# Mutations in a minibinder against orotate phosphoribosyltransferase

The target was orotate phosphoribosyltransferase from Paenibacillus, an enzyme of pyrimidine biosynthesis. Its binding site for these designs combined a largely hydrophobic helical surface with an exposed strand and adjoining loops.

Target sequence: MDKQNLAKEICSMSKLTGQYRLKTGGLAETYIDHYMFQSDPKLLKRAAGYLEPLIPPGVDVLAGIAVRGIPIATALSLQSQIPAAFVRKHAEPYGTCRQAEGMRIEGKRVSLITDLVDETDELIQRASELRQGGADVKDVIAVIAWNPAAAEELKREGLQLHALYEKDELLNVPKQIED

Starting 64-residue minibinder: DDFFELFIFLSVLKAMGYTLVSQKREGNKLYLTFKDKDNNIYVAEFDIDDDDDDDIYPNMIYKA

A model of the two together, with the target as the first chain:
């Protein structure tokens, strides 16, 4: 299993397209369709295999951020055998995580799982809600860190970002464009 | 409609060597029971939307 080959497949499936202007100016738009990436169970399995070592020691529950984080959180839960809870927008302050034995979040260490980090507002809000429910939330685990500012934004809110790839790593797989 | 979540879940189970044992609907909940190759039993719980759309949302995955 080659992490770089996985990056190539993710880029192909996600339709990562982009034109980067050279250092002299301009922003290129890059399109990402992470639904295509997460529709392939073999890619999810391979991604989960590389994500598992990034899970901090002592994590009790993986909290998949709906909707885009559900497939990768499922794969990671099955890979690591750590229980998963899936959290949605509009959850009550006590959270939508139903407690079963081993799934109660009060007093538990919970890592947030998502596919791609661009804006951080939702992650910060979900973390706040879980913390109000008594969970210890210190980490976000993602496949792609797309926004280079996200790690610092999350760190200011007490969340360490662990990502399999940075944006630039993925773009070194697609061709670069001169203009 | 989040149709791909159930398909993705089932496909990931199969790809990772888990075997579906049973499916059970109780009201607005769907429970999938599955096992690993050591016969440990796991449950995935989903919510089912009440309206005309059969939206299915995963709630949790845990070892039984």
């Amino acid at each position: 299993m080659d992490k770089q080959n996985l990056a190539k497949e993710i880029c192909s499936m996600s339709k990562l397209t982009g034109q980067y202007r050279l250092k002299t100016g301009g922003l290129a738009e890059t399109y990402i369709d992470h639904y295509m990436f997460q529709s392939d169970p073999k890619l999810l399995k391979r991604a989960a295999g590389y994500l598992e070592p990034l899970i901090p020691p002592g994590v009790d529950v993986l909290a998949g951020i709906a909707v885009r984080g559900i497939p990768i959180a499922t794969a990671l839960s099955l890979q690591s055998q750590i229980p998963a809870a899936f959290v949605r927008k509009h959850a009550e302050p006590y959270g939508t995580c139903r407690q079963a034995e081993g799934m109660r979040i009060e007093g538990k260490r919970v890592s947030l799982i998502t596919d791609l980090v661009d804006e951080t507002d939702e992650l910060i809000q979900r973390a706040s809600e879980l913390r109000q429910g008594g969970a210890d939330v210190k980490d976000v685990i993602a496949v792609i860190a797309w926004n280079p500012a996200a790690a610092e934004e999350l760190k200011r809110e007490g969340l360490q970002l662990h990502a399999l790839y940075e944006k630039d790593e993925l773009l070194n797989v697609p061709k670069q464009i001169e203009d | 409609d989040d149709f791909f979540e159930l398909f993705i879940f089932l496909s990931v189970l199969k790809a990772m060597g888990y075997t579906l044992v049973s499916q059970k609907r109780e009201g607005n909940k769907l429970y999938l029971t599955f096992k690993d190759k050591d016969n440990n039993i796991y449950v995935a719980e989903f919510d089912i939307d009440d309206d005309d759309d059969d939206d299915i949302y995963p709630n949790m995955i845990y070892k039984a």

The binder's first helix lay against the target's Pro41, Pro71, Thr74 and Leu78, while its fourth strand paired with the target's backbone at Ala84 and Phe86. No binder was made or tested; all structures and binding effects were predicted.

## Round 1: alanine in place of Val12

Val12, in the binder's first helix, touched the target's Pro41 and Ala75. With alanine there, the binder was predicted to bind more avidly than the starting design, and the mutation was kept. The binder shifted, giving up some contacts but setting Ala12 against target Pro71 and Thr74, and its Phe4 and Glu5 against target Val67. The smaller side chain probably let the helix settle differently.

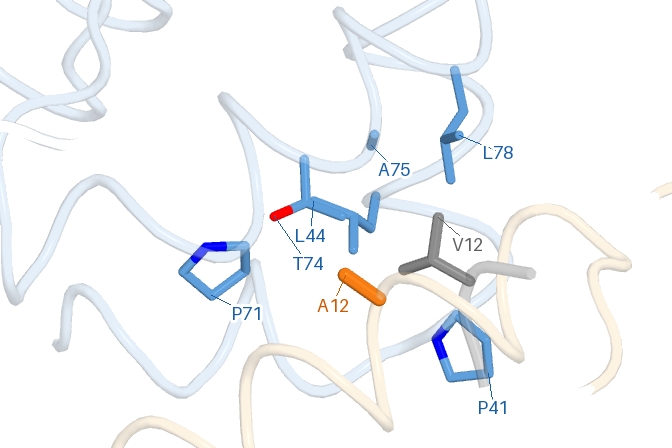
Alanine (orange) in place of Val12 (gray), with target residues including Pro41, Pro71 and Thr74 in blue. The close-ups each come from a single predicted structure, whose polar contacts are dashed; a bond that most other predictions lack is treated as absent in the text.

## Round 2: isoleucine in place of Glu5

Glu5, in the same helix, lay against target Val67 and Ile70 and formed a salt bridge with Arg88. In the isoleucine variant, predicted recognition was far poorer than in the best design so far. Ile5 made no lasting contact and the binder moved, suggesting that the charge pair had helped anchor the helix.

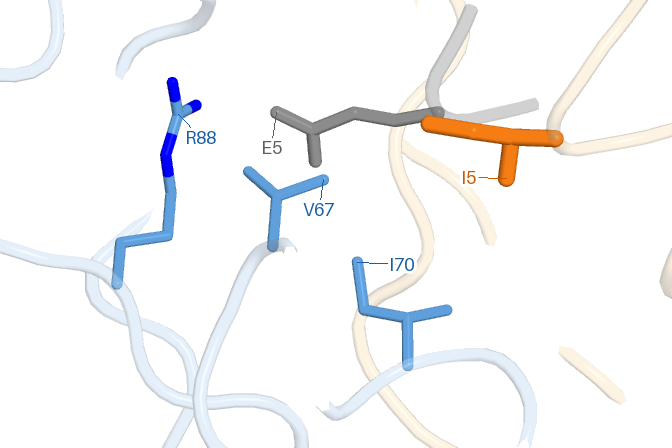
Isoleucine in place of Glu5, with target Val67, Ile70 and Arg88.

## Round 3: phenylalanine in place of Ser11, glutamine in place of Glu45

Neither helical Ser11 nor Glu45, in the third strand, touched the target consistently. Carrying both mutations, the binder was predicted to bind better, and both were retained. Phe11 rested against target Ser39, Asp40, Pro41 and Leu44, whereas Gln45 found no steady partner. Burial of the ring was a plausible cause, although neither mutation was tried alone.

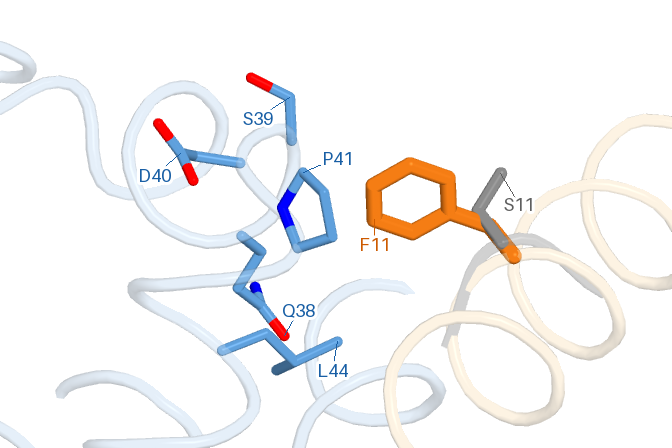
Phenylalanine in place of Ser11, with target Ser39, Asp40, Pro41 and Leu44.

## Round 4: leucine in place of Pro58

Pro58, in the fourth strand, contacted target Ile70 and Phe86, and its backbone hydrogen-bonded to Arg88. Modelled in complex, the leucine variant appeared a stronger binder and became the best design so far. Leu58 kept the same partners, while binder Phe9 lost target Phe86. The contacts did not explain the gain; leucine may have suited the strand geometry better than proline.

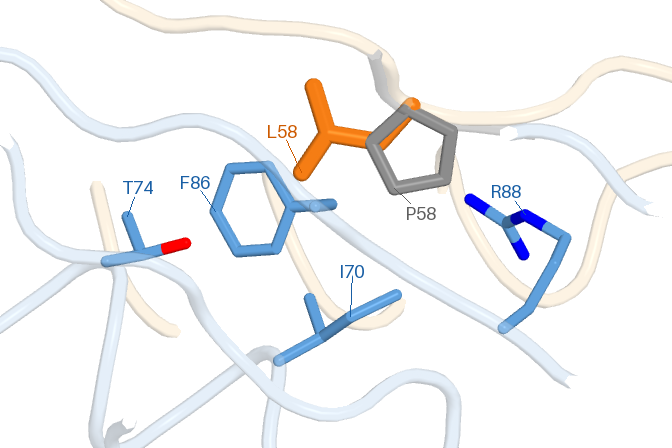
Leucine in place of Pro58, with target Ile70, Phe86 and Arg88.

## Round 5: phenylalanine in place of Ala12

Ala12 sat against target Pro71 and Thr74. Judged against the best design so far, the phenylalanine variant's predicted hold was far looser. The ring reached target Gln38, Ser39, Leu44 and Pro71, but binder Phe11 lost target Ser39 and Asp40, and binder Ile8 lost target Ile70. The added bulk probably crowded out neighbouring side chains.

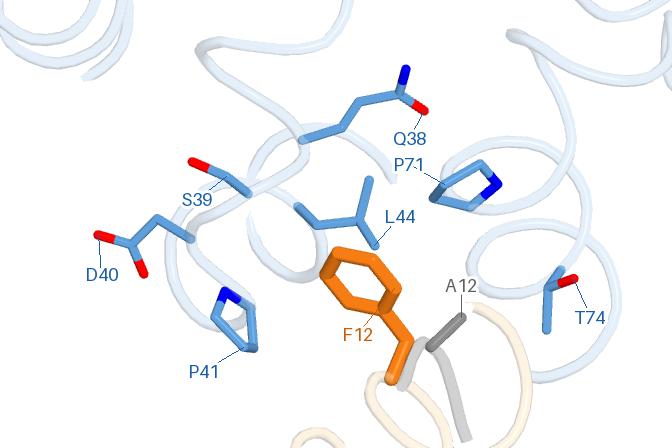
Phenylalanine in place of Ala12, with target Gln38, Ser39, Leu44 and Pro71.

## Round 6: glutamine in place of Phe9, proline in place of Phe34

Helical Phe9 touched target Thr74, and Phe34, in the second strand, touched target Leu78. The double variant's computed affinity decreased sharply. It could not be placed reliably on the target. Either a polar group in a hydrophobic interface or a proline interrupting the sheet could have been responsible.

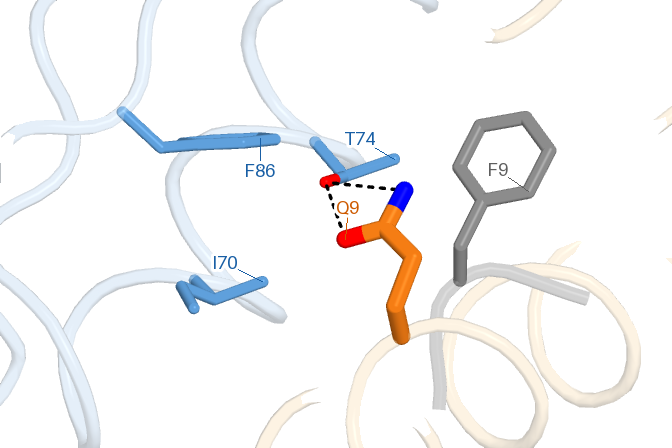
Glutamine in place of Phe9, with target Ile70, Thr74 and Phe86.

## Round 7: leucine in place of Tyr18, arginine in place of Leu58

The loop residue Tyr18 lay against target Leu78, hydrogen-bonding to its backbone and to Gln81; binder Leu58 contacted target Ile70, Phe86 and Arg88. With both mutations, the binder was expected to bind far less avidly. Its position was too uncertain to assign contacts. Losing the tyrosine hydroxyl and bringing positive charge near target Arg88 were both possible causes.

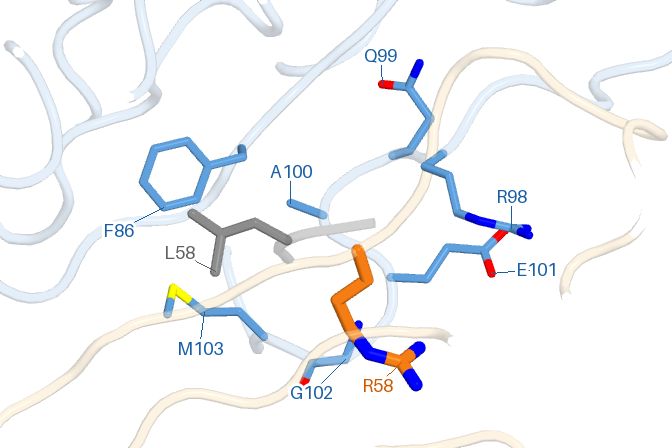
Arginine in place of Leu58, superimposed on the earlier design's pose, with target Phe86, Arg98 and Glu101.

## Round 8: leucine in place of Ile61

Ile61, in the fourth strand, touched target Thr74, Ala84 and Phe86 and paired with the Ala84 backbone. In the leucine variant, predicted recognition was essentially intact, but isoleucine was retained. Leu61 leaned on target Thr74 and Leu78, and binder Tyr18 lost its hydrogen bonds to the target. The surviving backbone pairing may have made the exchange tolerable.

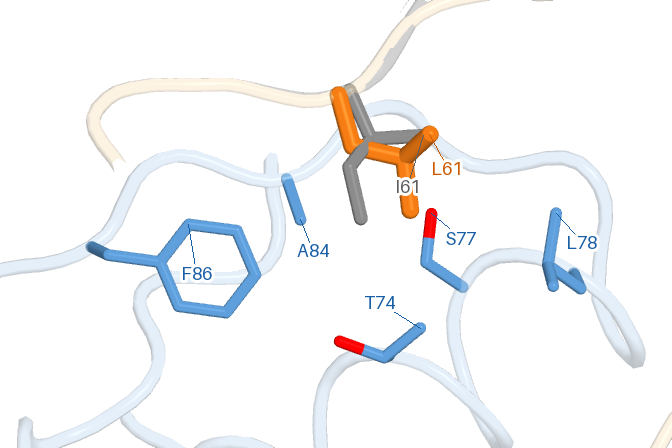
Leucine in place of Ile61, with target Thr74, Leu78, Ala84 and Phe86.

## Round 9: phenylalanine in place of Leu13

Helical Leu13 only grazed target Leu78. Carrying phenylalanine, the binder was predicted to bind far worse. The ring merely brushed target Thr74 and Leu78, while binder Tyr18 and Tyr42 each lost a contact with target Gln81. These small changes hardly explained the loss; the ring may have disturbed the binder's own packing.

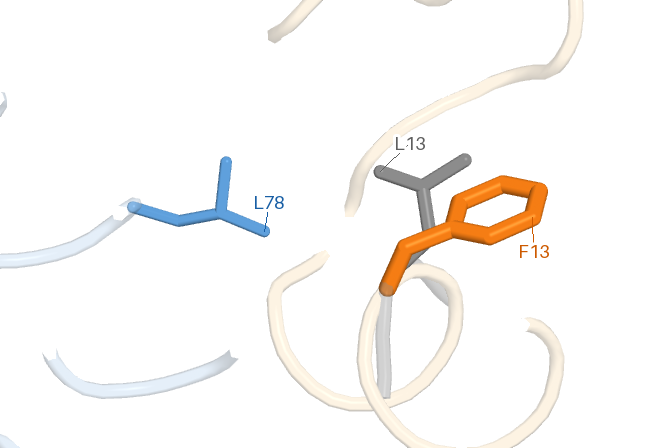
Phenylalanine in place of Leu13, with target Leu78.

## Round 10: tryptophan in place of Tyr62

Tyr62, in the fourth strand, made glancing contact with target Pro83. The modelled tryptophan variant seemed no different as a binder and was not adopted. Trp62 skimmed target Pro83 and Met103, probably burying too little surface to matter.

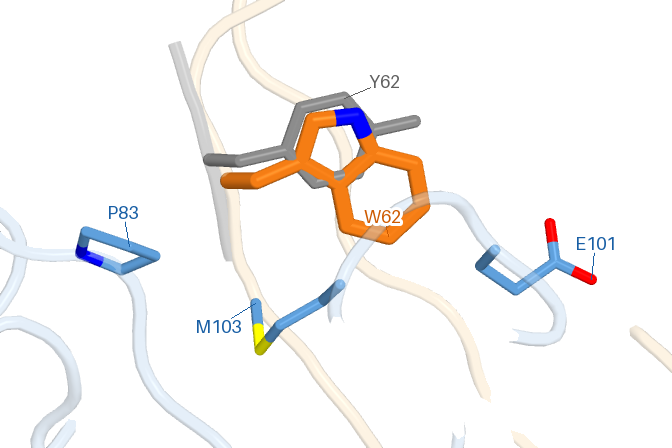
Tryptophan in place of Tyr62, with target Pro83, Glu101 and Met103.

## Round 11: glutamine in place of Asp47

Asp47, in the third strand, formed a salt bridge with target Arg98. The glutamine variant's computed hold was neither appreciably firmer nor looser, and aspartate stayed. Gln47 had no stable partner, suggesting that the bridge contributed little, as is common for charge pairs exposed to water.

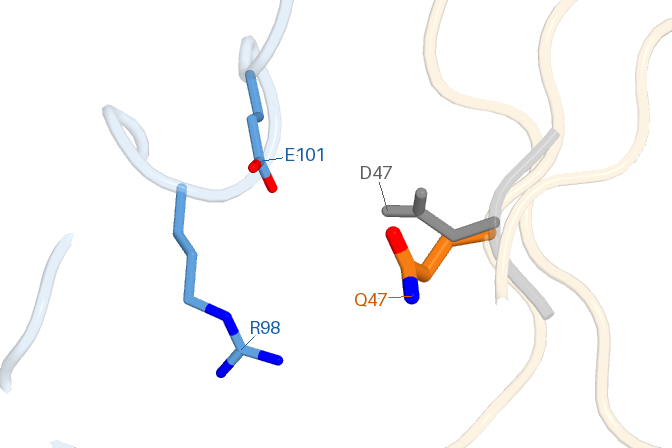
Glutamine in place of Asp47, with target Arg98 and Glu101.

## Round 12: serine in place of Glu5, valine in place of Ala12

Glu5 engaged target Val67, Ile70 and Arg88, and Ala12 met target Pro71 and Thr74. The double variant's predicted affinity fell steeply. Ser5 scarcely reached target Ile70 and formed no salt bridge. Val12 added target Leu44 and Ala75, but binder Ile8, Phe11 and Leu58 each lost a contact. Earlier rounds suggested that both mutations could have contributed.

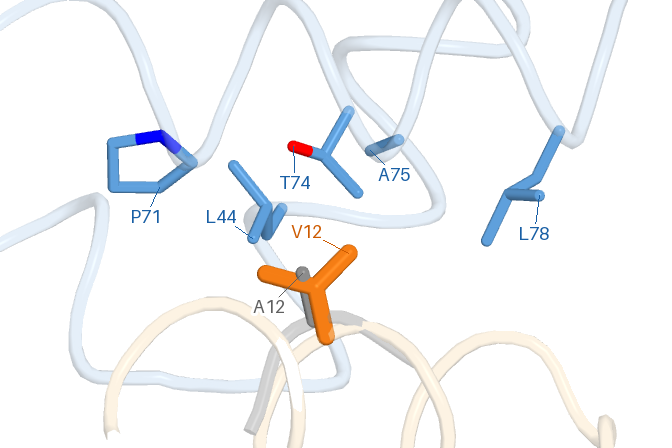
Valine in place of Ala12, with target Leu44, Pro71, Thr74 and Ala75.

## Round 13: lysine in place of Tyr57

Tyr57, in the fourth strand, lay along target Arg88. With lysine, the binder was expected to bind about as avidly as the best design so far, which remained unchanged. Lys57 preserved the contact despite its like charge, perhaps through its aliphatic stem.

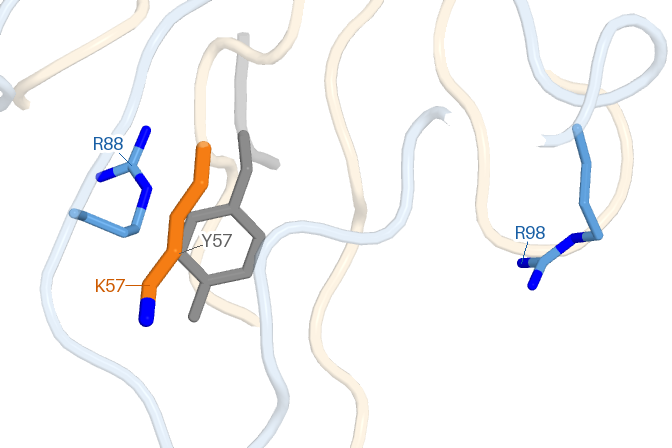
Lysine in place of Tyr57, with target Arg88 and Arg98.

## Round 14: methionine in place of Leu58

Leu58 covered target Ile70 and Phe86, with a backbone hydrogen bond to Arg88. In the methionine variant, predicted recognition was much the same, and leucine stayed. Met58 reproduced these interactions, suggesting that another flexible hydrophobic side chain could serve.

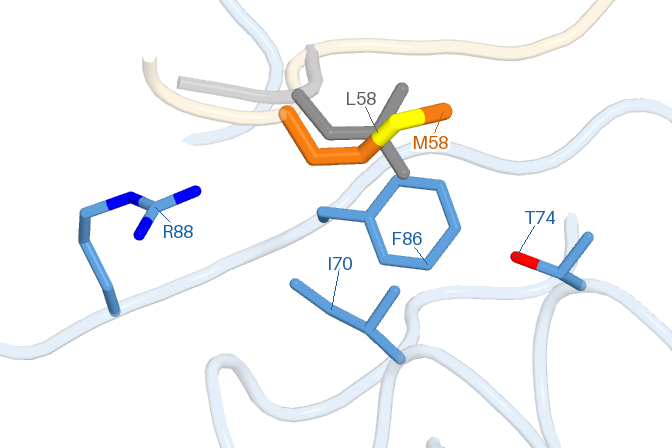
Methionine in place of Leu58, with target Ile70, Phe86 and Arg88.

## Round 15: valine in place of Phe34

Phe34 reached from the second strand to target Leu78. Carrying valine, the binder was predicted to bind much like the best design so far, and the mutation was not kept. Val34 made no persistent contact, and binder Tyr18 lost its bond to target Gln81. The ring thus seemed dispensable, so its removal alone was unlikely to explain round 6.

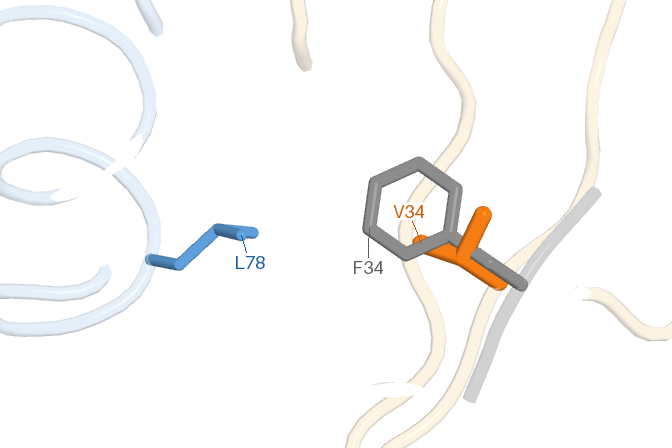
Valine in place of Phe34, with target Leu78.

## Round 16: leucine in place of both Phe4 and Ala15

Within the first helix, Phe4 touched target Val67 and Ala15 touched target Pro41. The double variant's predicted affinity decreased. Both leucines kept those partners, and Leu15 added target Ser39. Despite gains elsewhere, binder Phe11 lost target Asp40, Pro41 and Leu44. Leu15 may have displaced that ring, though an effect of Leu4 could not be excluded.

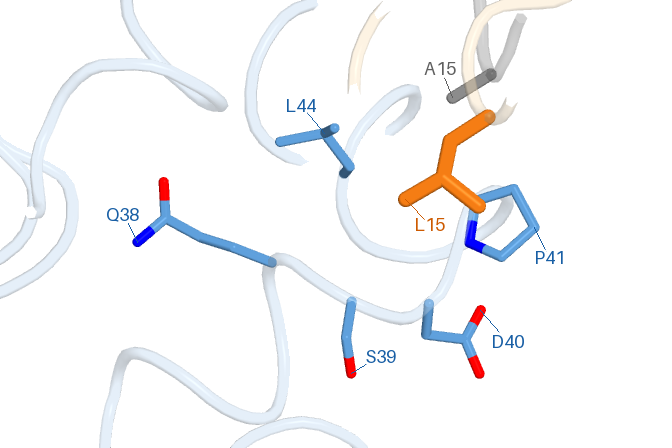
Leucine in place of Ala15, with target Ser39, Asp40, Pro41 and Leu44.

## The final design and the target's preferences

The best design overall came from round 4 and carried Phe11, Ala12, Gln45 and Leu58. It was predicted to bind far better than the starting design, with a confidently modelled interface.

Final sequence: DDFFELFIFLFALKAMGYTLVSQKREGNKLYLTFKDKDNNIYVAQFDIDDDDDDDIYLNMIYKA

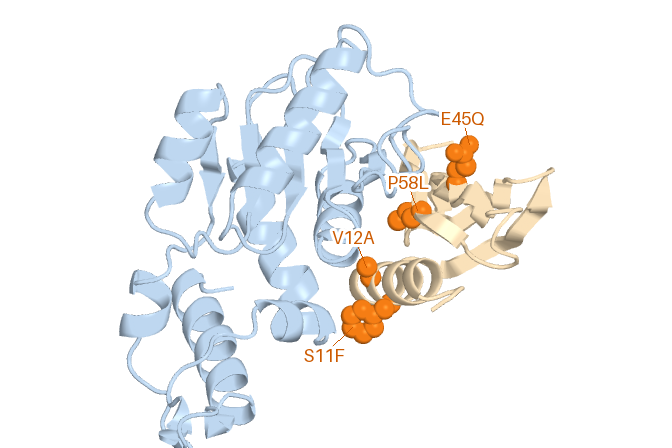
The final complex, with the target pale blue, the binder pale orange and side chains differing from the start as orange spheres.

The predictions favored a closely seated helix beside a strand paired with the target's Ala84 and Phe86. On the binder's helix, they favored glutamate at position 5 facing target Arg88, and a small alanine at 12 against target Pro71 and Thr74. Phenylalanine at 11, introduced only together with Gln45, covered the patch around target Pro41. On the strand, leucine or methionine suited position 58, and isoleucine or leucine suited 61. Binder Met16 and Tyr18 covered target Leu78, although their individual contributions were not established. Positions 34, 47, 57 and 62 each tolerated a substitution.

The predictions disfavored removing the glutamate at 5, enlarging position 12 or placing phenylalanine at 13. Paired mutations gave less certain warnings against glutamine at 9, proline at 34, arginine at 58 and leucine at 4, 15 or 18. Larger side chains tended to fare poorly when their new contacts came at their neighbours' expense.